The starting design was an antibody Fv modelled against a host cell division inhibitor Icd-like protein from Enterobacteriaceae, where it sat across a patch of strands and an adjoining loop. All structures and binding effects described here were computed, not measured.

Target: MATTPTTLRSEFTFHFLAVRRSDLNDRPHRESINAPDEATARRMLARDFVLVFAACIPAKGGKHE

Starting design: VH: EVQLVQSGAEVKKPGESLRISCKGSGYTFTDHTIEWVRQMPGKGLEWMGDIDAYDSSTTYSPSFQGHVTISADKSISTAYLQWSSLKASDTAMYYCARDDPEYFIPVAYWGQGTLVTVSS VL: DIVMTQTPLSLPVTPGEPASISCKSSQSLKYPGFKNAALTWYLQKPGQSPQLLIYWEKFRDSGVPDRFSGSGSGTDFTLKISRVEAEDVGVYYCQNHYTTPYTFGQGTKLEIK

Predicted complex (target, then binder):
């Protein structure tokens, strides 16, 4: 199965303000994920978390500025 | 250990310029925001604005927009607060603070303060 | 801008007794789906910088004694000290962390009487 071009695109690190859906007393905290866009990042996390903010920085292997 | 060390006290006259500094250490400077807070003598705390140390983007309180400039030099892990022309009403203690992005706490760790006195 | 109103502004207490400080916001500080509001409490001891006590309405910062507790309802917030000690004197501030400008309350000066 060939990988899709999305695995080869520049990705970003998305930071969300989050609380875990399964724990009503969860402390609001940062959840972070690498994805090509915000919509993908939200889809990957939405099952487990309520998400409020998005912040984005370029994700580079070994090159965090 | 996270530290924010501010420049020393200043005594200035109205109309003079001033830049005070806030040097961060013990963490990755560019991963955080730096906030500035004013405390006039005998008064409460006032949020002035912040700067994202990664891209230098700033947010100002409307009360301070156009009256001060917030900047940073990430090569020396330092944020600045600057006036082009001081007024006597600028006499105050000025604090810098760093965020805690893990818990989205904008004002989490405080510097020691810089006392600025502006008098004729 | 969100207005933060603290009461009382001055709070004399007897050591060993409880203290309660109120903070009210002009609008809700709760994000949709969140149980706790973006409301933070600080203590400024005499001659010192402010220090973080409580964040997200009720969570104590590291090293803060458990005699400090926070509660609230999105617009009405309370900081309680179950037994006041001499080291608790100073000025307490609430701050809106919901949106900029991150406005403070006026402060509540806690004193030993």
């Amino acid at each position: 199965m060939a990988t899709t071009p999305t695995t080869l695109r520049s990705e970003f690190t998305f930071h969300f303000l989050a609380v875990r859906r399964s724990d009503l007393n969860d402390r609001p905290h940062r959840e972070s994920i690498n994805a090509p866009d915000e919509a993908t990042a939200r889809r990957m996390l939405a099952r487990d978390f309520v998400l409020v903010f998005a912040a984005c920085i370029p994700a580079k292997g070994g090159k965090h500025e | 250990e996270v530290q924010l060390v501010q420049s020393g006290a200043e005594v200035k006259k109205p109309g003079e310029s001033l830049r005070i500094s806030c040097k961060g250490s013990g963490y990755t400077f560019t991963d955080h925001t730096i906030e500035w807070v004013r405390q006039m003598p005998g008064k409460g705390l006032e949020w002035m604005g912040d700067i994202d140390a990664y891209d230098s983007s700033t947010t100002y309180s409307p009360s301070f927009q156009g009256h001060v400039t917030i900047s940073a030099d990430k090569s020396i892990s330092t944020a600045y607060l600057q006036w082009s022309s001081l007024k006597a009403s600028d006499t105050a203690m000025y604090y810098c603070a760093r965020d805690d992005p893990e818990y989205f706490i904008p004002v989490a760790y405080w510097g020691q303060g810089t006392l600025v006195t502006v008098s004729s | 801008d969100i207005v933060m109103t603290q009461t009382p502004l001055s709070l004399p207490v007897t050591p060993g007794e409880p203290a309660s400080i109120s903070c009210k916001s002009s609008q809700s500080l709760k994000y949709p789906g969140f149980k706790n509001a973006a409301l933070t409490w600080y203590l400024q001891k005499p001659g010192q910088s402010p220090q973080l006590l409580i964040y997200w309405e009720k969570f104590r910062d590291s090293g803060v004694p458990d005699r400090f507790s926070g509660s609230g309802s999105g617009t009405d917030f309370t900081l309680k000290i179950s037994r006041v000690e001499a080291e608790d004197v100073g000025v307490y501030y609430c701050q809106n962390h919901y949106t900029t400008p991150y406005t403070f309350g006026q402060g509540t000066k806690l004193e030993i009487k």

With each chain numbered sequentially, heavy-chain Glu102 made a salt bridge and a backbone hydrogen bond with target Arg30. Heavy-chain Tyr103 lay against target Arg27 and His29, and heavy-chain Phe104 against target Phe16, Leu17, His29 and Arg30.

Light-chain Phe34 covered a hydrophobic target patch of Leu17, Ala18, Val19, Pro28, Val50 and Val52, parts of which it shared with light-chain Tyr31 and Trp56. Light-chain Lys35 rested on target Leu24, while light-chain Tyr55 and Phe59 met target Arg27.

## Step 1: CDR-H3 and CDR-L2 aromatics

Heavy-chain Tyr103Phe and Phe104Ser with light-chain Phe59Leu were predicted to destabilize the complex severely. No reliable pose emerged, so only the old contacts offered clues. Serine could hardly replace a ring spanning target Phe16, Leu17, His29 and Arg30, which made Phe104Ser the main suspect, although it was not tested alone. The starting sequence remained the working design.

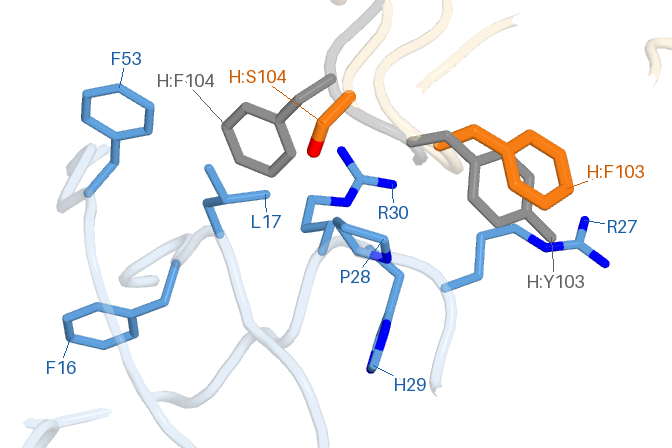
Heavy-chain Phe104Ser and Tyr103Phe are laid onto the earlier pose, with old side chains in gray, new ones in orange, and target residues including Phe16, Leu17, Arg27, His29 and Arg30 in blue. Here and below, any dashes link polar atoms that lie close in one sampled model; the description keeps to bonds found in a majority of the models.

## Step 2: Acids in CDR-H3 and CDR-L1

Grafting heavy-chain Tyr103Asp and light-chain Pro32Glu onto the working design loosened its predicted grip. The tyrosine had lain against target Arg27 and His29, whereas the short aspartate only grazed them and Pro28. Light-chain position 32 skimmed target Val50 either way, so lost aromatic packing seemed the likelier cost. Neither substitution was kept.

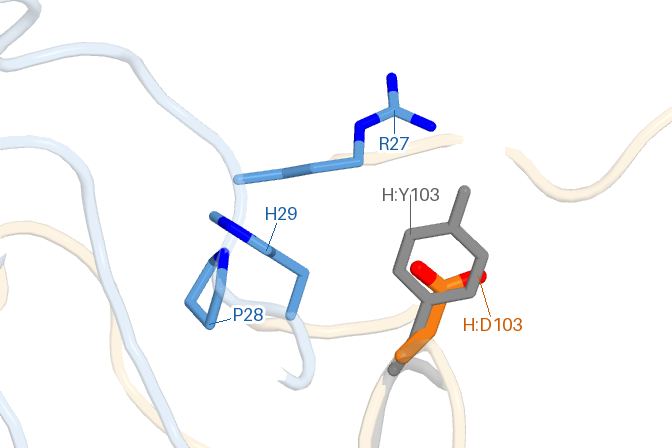
Heavy-chain Tyr103Asp is shown beside target Arg27, Pro28 and His29.

## Step 3: A proline and a tryptophan

Heavy-chain Pro101Ser with light-chain Trp56Leu was a probable large impairment in the model and was dropped. The variant could not be placed with confidence. Leucine may have been too small to cover target Leu17 and Pro28 as the tryptophan had. The proline had only brushed target Arg30, but it might have helped hold CDR-H3 in shape.

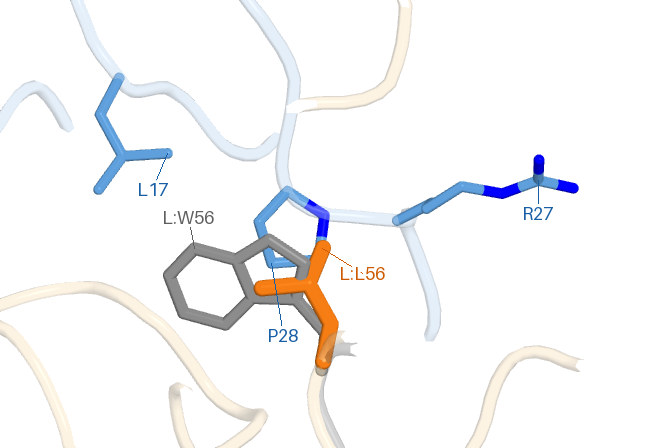
Light-chain Trp56Leu is overlaid on the earlier pose with target Leu17, Arg27 and Pro28.

## Step 4: Amides in CDR-L1

Light-chain Lys35Asn and Asn36Gln were predicted to stabilize the complex, and both entered the working design. Where the lysine had simply leaned on target Leu24, Asn35 hydrogen-bonded to that residue's backbone. Position 36, previously without a steady contact, now lightly reached target Leu24, Asn25, Asp26 and Pro28. Amides can both donate and accept hydrogen bonds, which plausibly suited this loop.

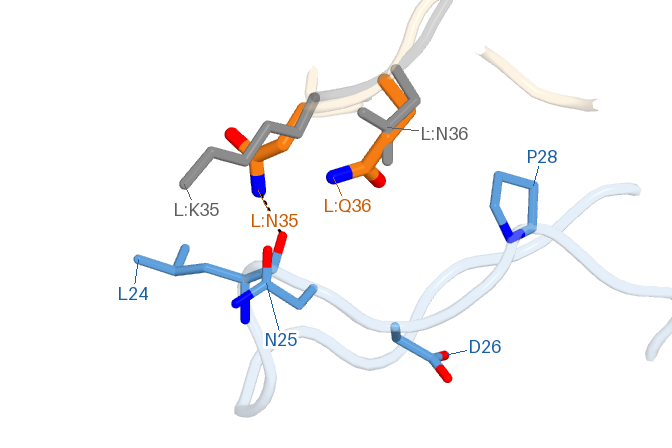
Light-chain Lys35Asn and Asn36Gln appear with target Leu24, Asn25, Asp26 and Pro28.

## Step 5: Charges in CDR-H3 and CDR-L2

Adding heavy-chain Tyr103Asp and light-chain Lys58Leu weakened the modelled grip, so both were discarded. This time the aspartate formed a salt bridge with target Arg27, in place of the ring's packing on Arg27 and His29. The leucine gave up a hydrogen bond that Lys58 had made to target Asn25. The new charge pair apparently did not repay those losses.

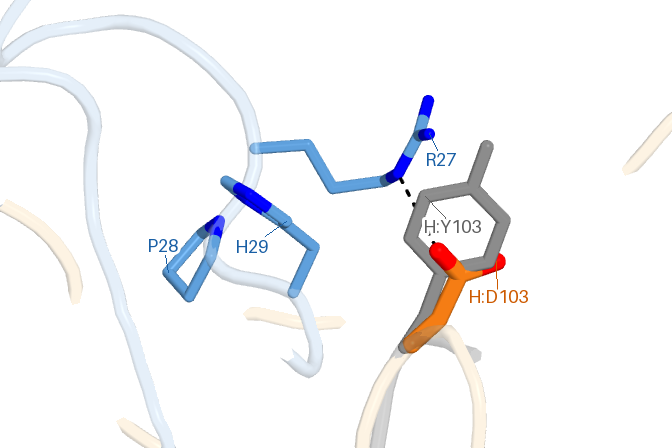
Heavy-chain Tyr103Asp is shown near target Arg27, Pro28 and His29, with the old binder laid onto the new pose.

## Step 6: The CDR-L1 rings

Light-chain Tyr31Ala with Phe34Tyr was computed to be a probable impairment and was not retained. Ala31 met target Phe53 instead of Leu17 and Val52. Tyr34 hydrogen-bonded to the backbone of target Asp26 but no longer covered Leu17, Ala18 or Val50.

The pose also shifted. Light-chain Trp56 and Phe59 picked up target Phe53 and Asp26 respectively, while heavy-chain Phe104 came away from target Phe16, His29 and Arg30. A hydroxyl on the hydrophobic patch, the missing ring at 31, or both may have moved the binder.

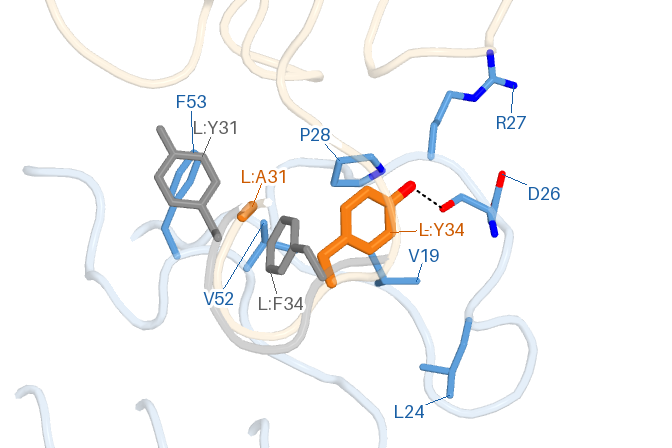
Light-chain Phe34Tyr and Tyr31Ala are shown near target Val19, Asp26, Pro28, Val52 and Phe53, with the old binder laid onto the new pose.

## Step 7: Light-chain positions 32 and 59

The predicted outcome of light-chain Pro32Val and Phe59Asp was a less stable complex, and the working design stood. The contacts explained little: Val32 stayed marginal at target Val50, Asp59 still lay against target Arg27, and light-chain Gln36 even gained packing on target Pro28. Possibly a broad ring suited the arginine's flat guanidinium group better than a small acid did.

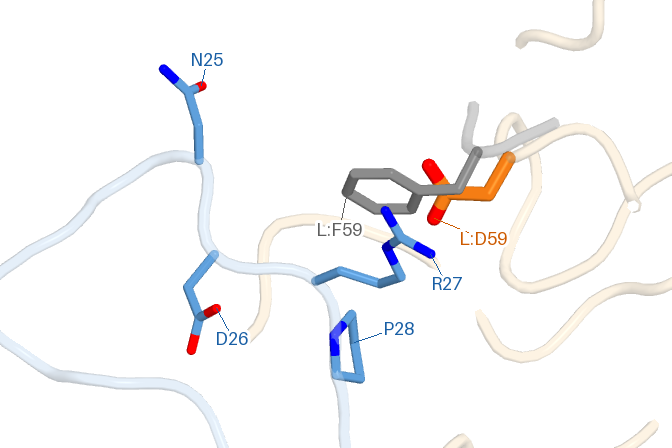
Light-chain Phe59Asp appears beside target Asn25, Asp26, Arg27 and Pro28.

## Step 8: Aliphatic side chains in CDR-L1

Grafting on light-chain Tyr31Leu and Asn35Val left the predicted grip about the same, and neither was adopted. Leu31 lost target Val52 and only grazed Leu17. Val35 traded the backbone hydrogen bond to target Leu24 for packing, and light-chain Phe59 gained target Pro28. Either both positions tolerated these side chains, or gains and losses cancelled.

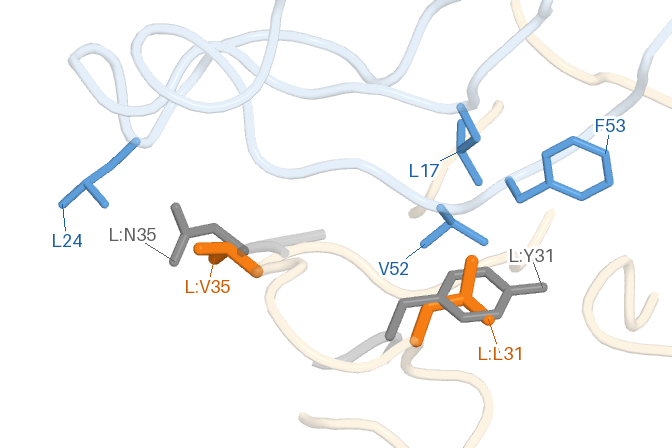
Light-chain Tyr31Leu and Asn35Val are drawn with target Leu17, Leu24, Val52 and Phe53.

## Step 9: Light-chain aromatics together

Light-chain Tyr31Ala, Phe34Tyr and Phe59Tyr amounted to a severe predicted impairment and were set aside. No trustworthy pose was found. The first two repeated step 6, again altering the rings over target Leu17 and Val52, and the third added a hydroxyl to a ring beside target Arg27. That addition seemed to deepen the damage, at least in this combination.

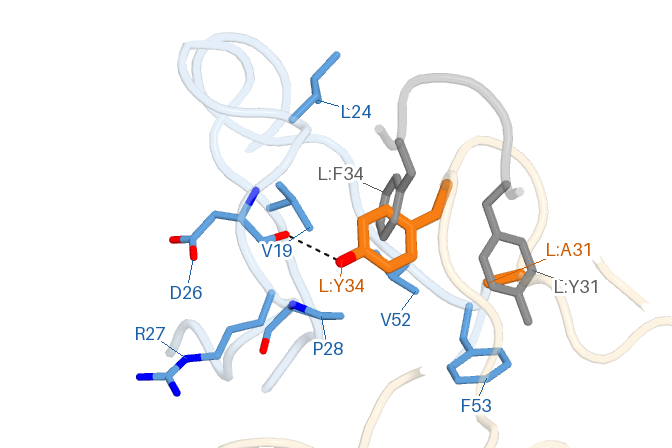
Light-chain Phe34Tyr and Tyr31Ala appear with target residues including Val19, Pro28, Val52 and Phe53.

## Step 10: CDR-H2, CDR-H3 and CDR-L2

Heavy-chain Asp55Ser and Val107Ala with light-chain Glu57Met stabilized the modelled complex, and all were carried forward. None of these positions touched the target steadily, before or after. Elsewhere, light-chain Asn35 gained a hydrogen bond to target Asn25, and light-chain Gln36 bonded to that residue's backbone and settled against target Pro28. The benefit was presumably indirect, perhaps through loop positioning or reduced negative charge, and could not be assigned to one substitution.

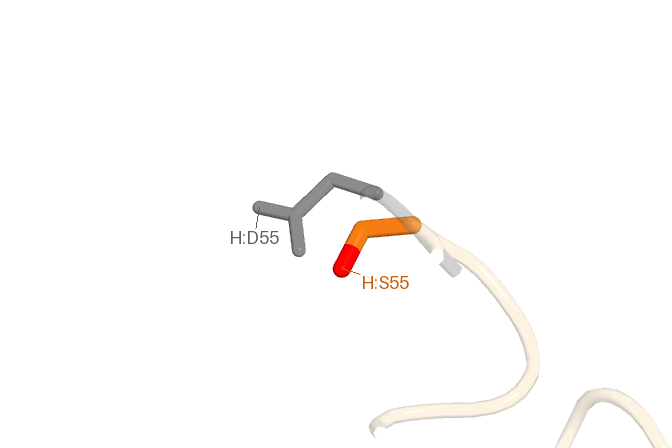
Heavy-chain Asp55Ser is shown with no target residue close enough to draw.

## Step 11: Neighbours in CDR-L1

Putting light-chain Gly33Arg and Phe34Thr into the working design loosened its expected hold, so the pair was dropped. The glycine had made only glancing contacts, whereas Arg33 lay on target Val50 and hydrogen-bonded to the backbone of target Leu51. Thr34, however, kept only Val52 of the target's hydrophobic patch.

Light-chain Tyr31 gained target Phe53, but heavy-chain Phe104 lost target Phe16 and His29, and heavy-chain Tyr54 lost the contact it had by then made with target Ile57. Uncovering the patch probably outweighed what the arginine added.

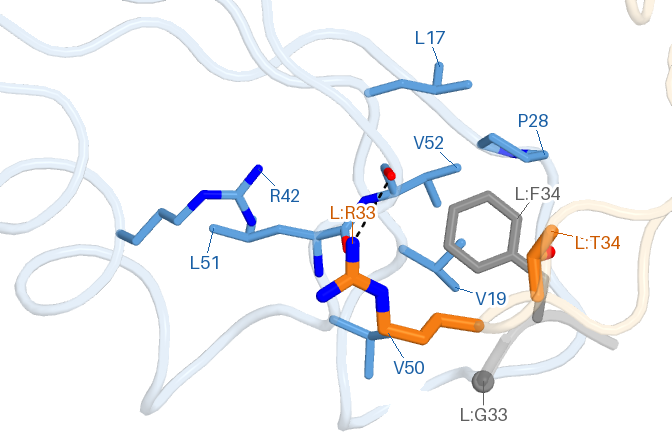
Light-chain Phe34Thr and Gly33Arg are shown near target Leu17, Val19, Pro28, Val50, Leu51 and Val52.

## Step 12: Rings on both chains

Heavy-chain Phe104Ala with light-chain Tyr55Glu and Phe59Leu came out as a probable major impairment in the model and was rejected. Ala104 retained just a faint touch on target Leu17. On the light chain, Glu55 swapped the tyrosine's hydrogen bond and packing for a salt bridge with target Arg27, and Leu59 kept target Arg27 but lost Asp26.

Light-chain Gln36 engaged the target loop more closely, although light-chain Asn35 lost its bond to target Leu24 and heavy-chain Tyr54 left target Ile57. As in step 5, a salt bridge did not appear to make up for missing rings.

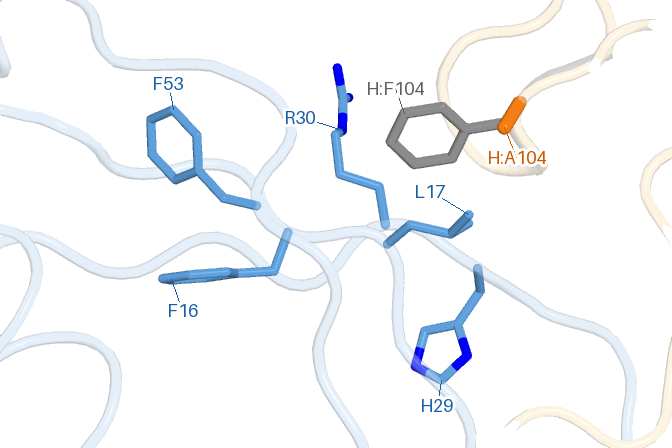
Heavy-chain Phe104Ala is drawn among target Phe16, Leu17, His29, Arg30 and Phe53.

## Step 13: An acid and two rings

Heavy-chain Tyr54Ile and Glu102Asp with light-chain Phe59Asn were predicted to destabilize the complex and were not kept. Asp102 preserved both the salt bridge and the backbone bond with target Arg30, so the cost more likely lay with the rings. Heavy-chain Ile54 no longer reached target Ile57, and light-chain Asn59 lost target Asp26 and scarcely met Arg27.

New hydrogen bonds ran from heavy-chain Tyr103 to target Arg27 and from light-chain Gln36 to the target Asp26 backbone, while light-chain Asn35 lost its bond to target Leu24.

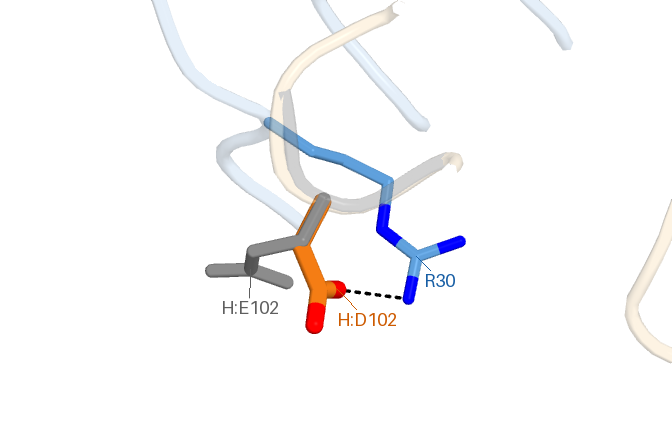
Heavy-chain Glu102Asp is shown with target Arg30.

## Step 14: A phenylalanine on each chain

Grafting on heavy-chain Phe104Met and light-chain Phe34Ser greatly loosened the predicted grip, leaving the working design as it was. Of the broad surfaces the rings had covered, Met104 held only target Leu17 and Ser34 only target Val52. Heavy-chain Glu102 also lost its salt bridge to target Arg30, and heavy-chain Tyr54 and light-chain Asn35 lost their packing. This suggested that the phenylalanines, singly or together, helped seat the rest of the interface.

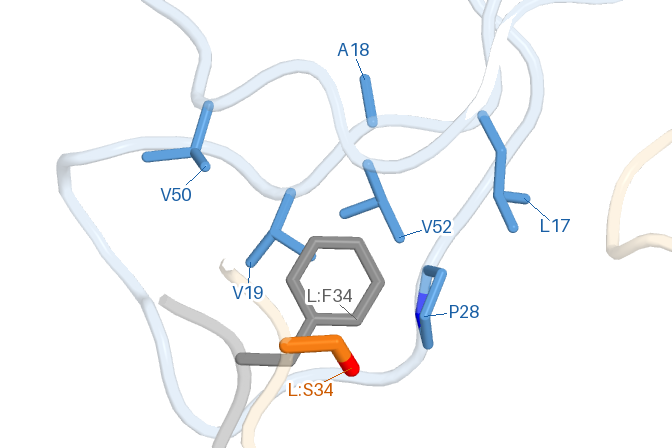
Light-chain Phe34Ser appears with target Leu17, Ala18, Val19, Pro28, Val50 and Val52.

## Step 15: CDR-H2 and CDR-L3

Heavy-chain Ala53Val with light-chain His97Ala was computed to be a probable improvement, and both joined the working design. Neither position had a steady target contact before or after, and light-chain Asn35 actually lost its hydrogen bond to the target Leu24 backbone. The contacts did not explain this gain.

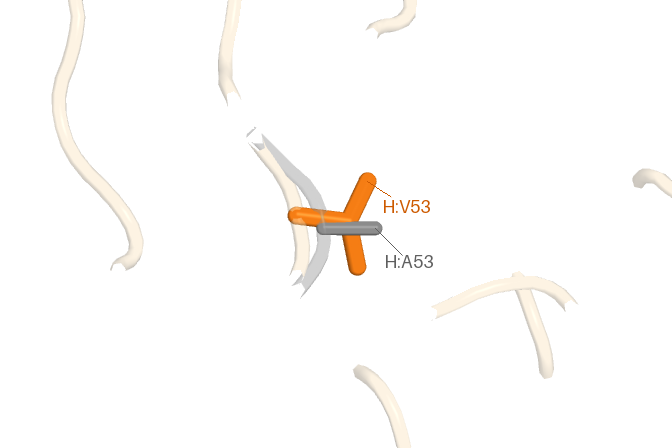
Heavy-chain Ala53Val is shown with no target residue near enough to include.

## The best design and what the predictions favored

The design from step 15 was the best overall, with predicted binding far better than at the start. It carried heavy-chain Ala53Val, Asp55Ser and Val107Ala, and light-chain Lys35Asn, Asn36Gln, Glu57Met and His97Ala.

Final design: VH: EVQLVQSGAEVKKPGESLRISCKGSGYTFTDHTIEWVRQMPGKGLEWMGDIDVYSSSTTYSPSFQGHVTISADKSISTAYLQWSSLKASDTAMYYCARDDPEYFIPAAYWGQGTLVTVSS VL: DIVMTQTPLSLPVTPGEPASISCKSSQSLKYPGFNQAALTWYLQKPGQSPQLLIYWMKFRDSGVPDRFSGSGSGTDFTLKISRVEAEDVGVYYCQNAYTTPYTFGQGTKLEIK

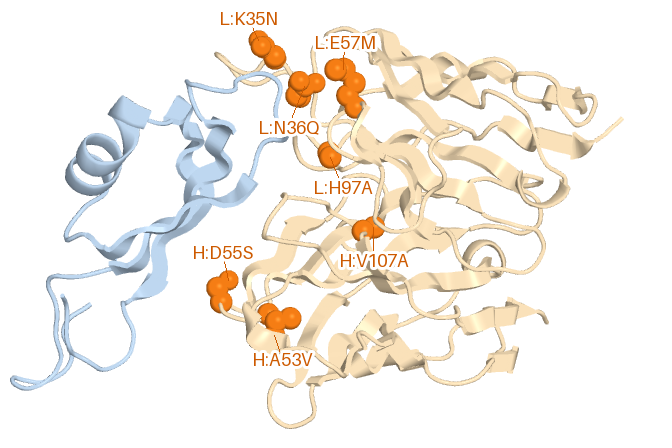
The whole final complex is shown with the target in pale blue, the binder in pale orange, and side chains that differ from the start as orange spheres.

Because substitutions always came in groups, the preferences of single positions were inferences. Above all, the predictions favored large nonpolar rings over the target's strands: light-chain Phe34 on the patch around target Val19 and Val52, and heavy-chain Phe104 on target Phe16, Leu17, His29, Arg30 and Ala54. Light-chain Trp56 and Tyr31 and heavy-chain Tyr54 extended that cover, with leucine apparently tolerated at light-chain 31.

Around target Arg27 they favored aromatics, namely heavy-chain Tyr103 and light-chain Tyr55 and Phe59, whereas target Arg30 paired with an acid at heavy-chain 102. Amides at light-chain 35 and 36 suited the target loop around Asn25, though a variant with valine at 35 did about as well.

The predictions argued against shrinking either central phenylalanine or trading the rings around target Arg27 for acids, even when a salt bridge formed. Every predicted gain left the aromatic contacts in place and changed either the polar edge of the interface or residues outside it.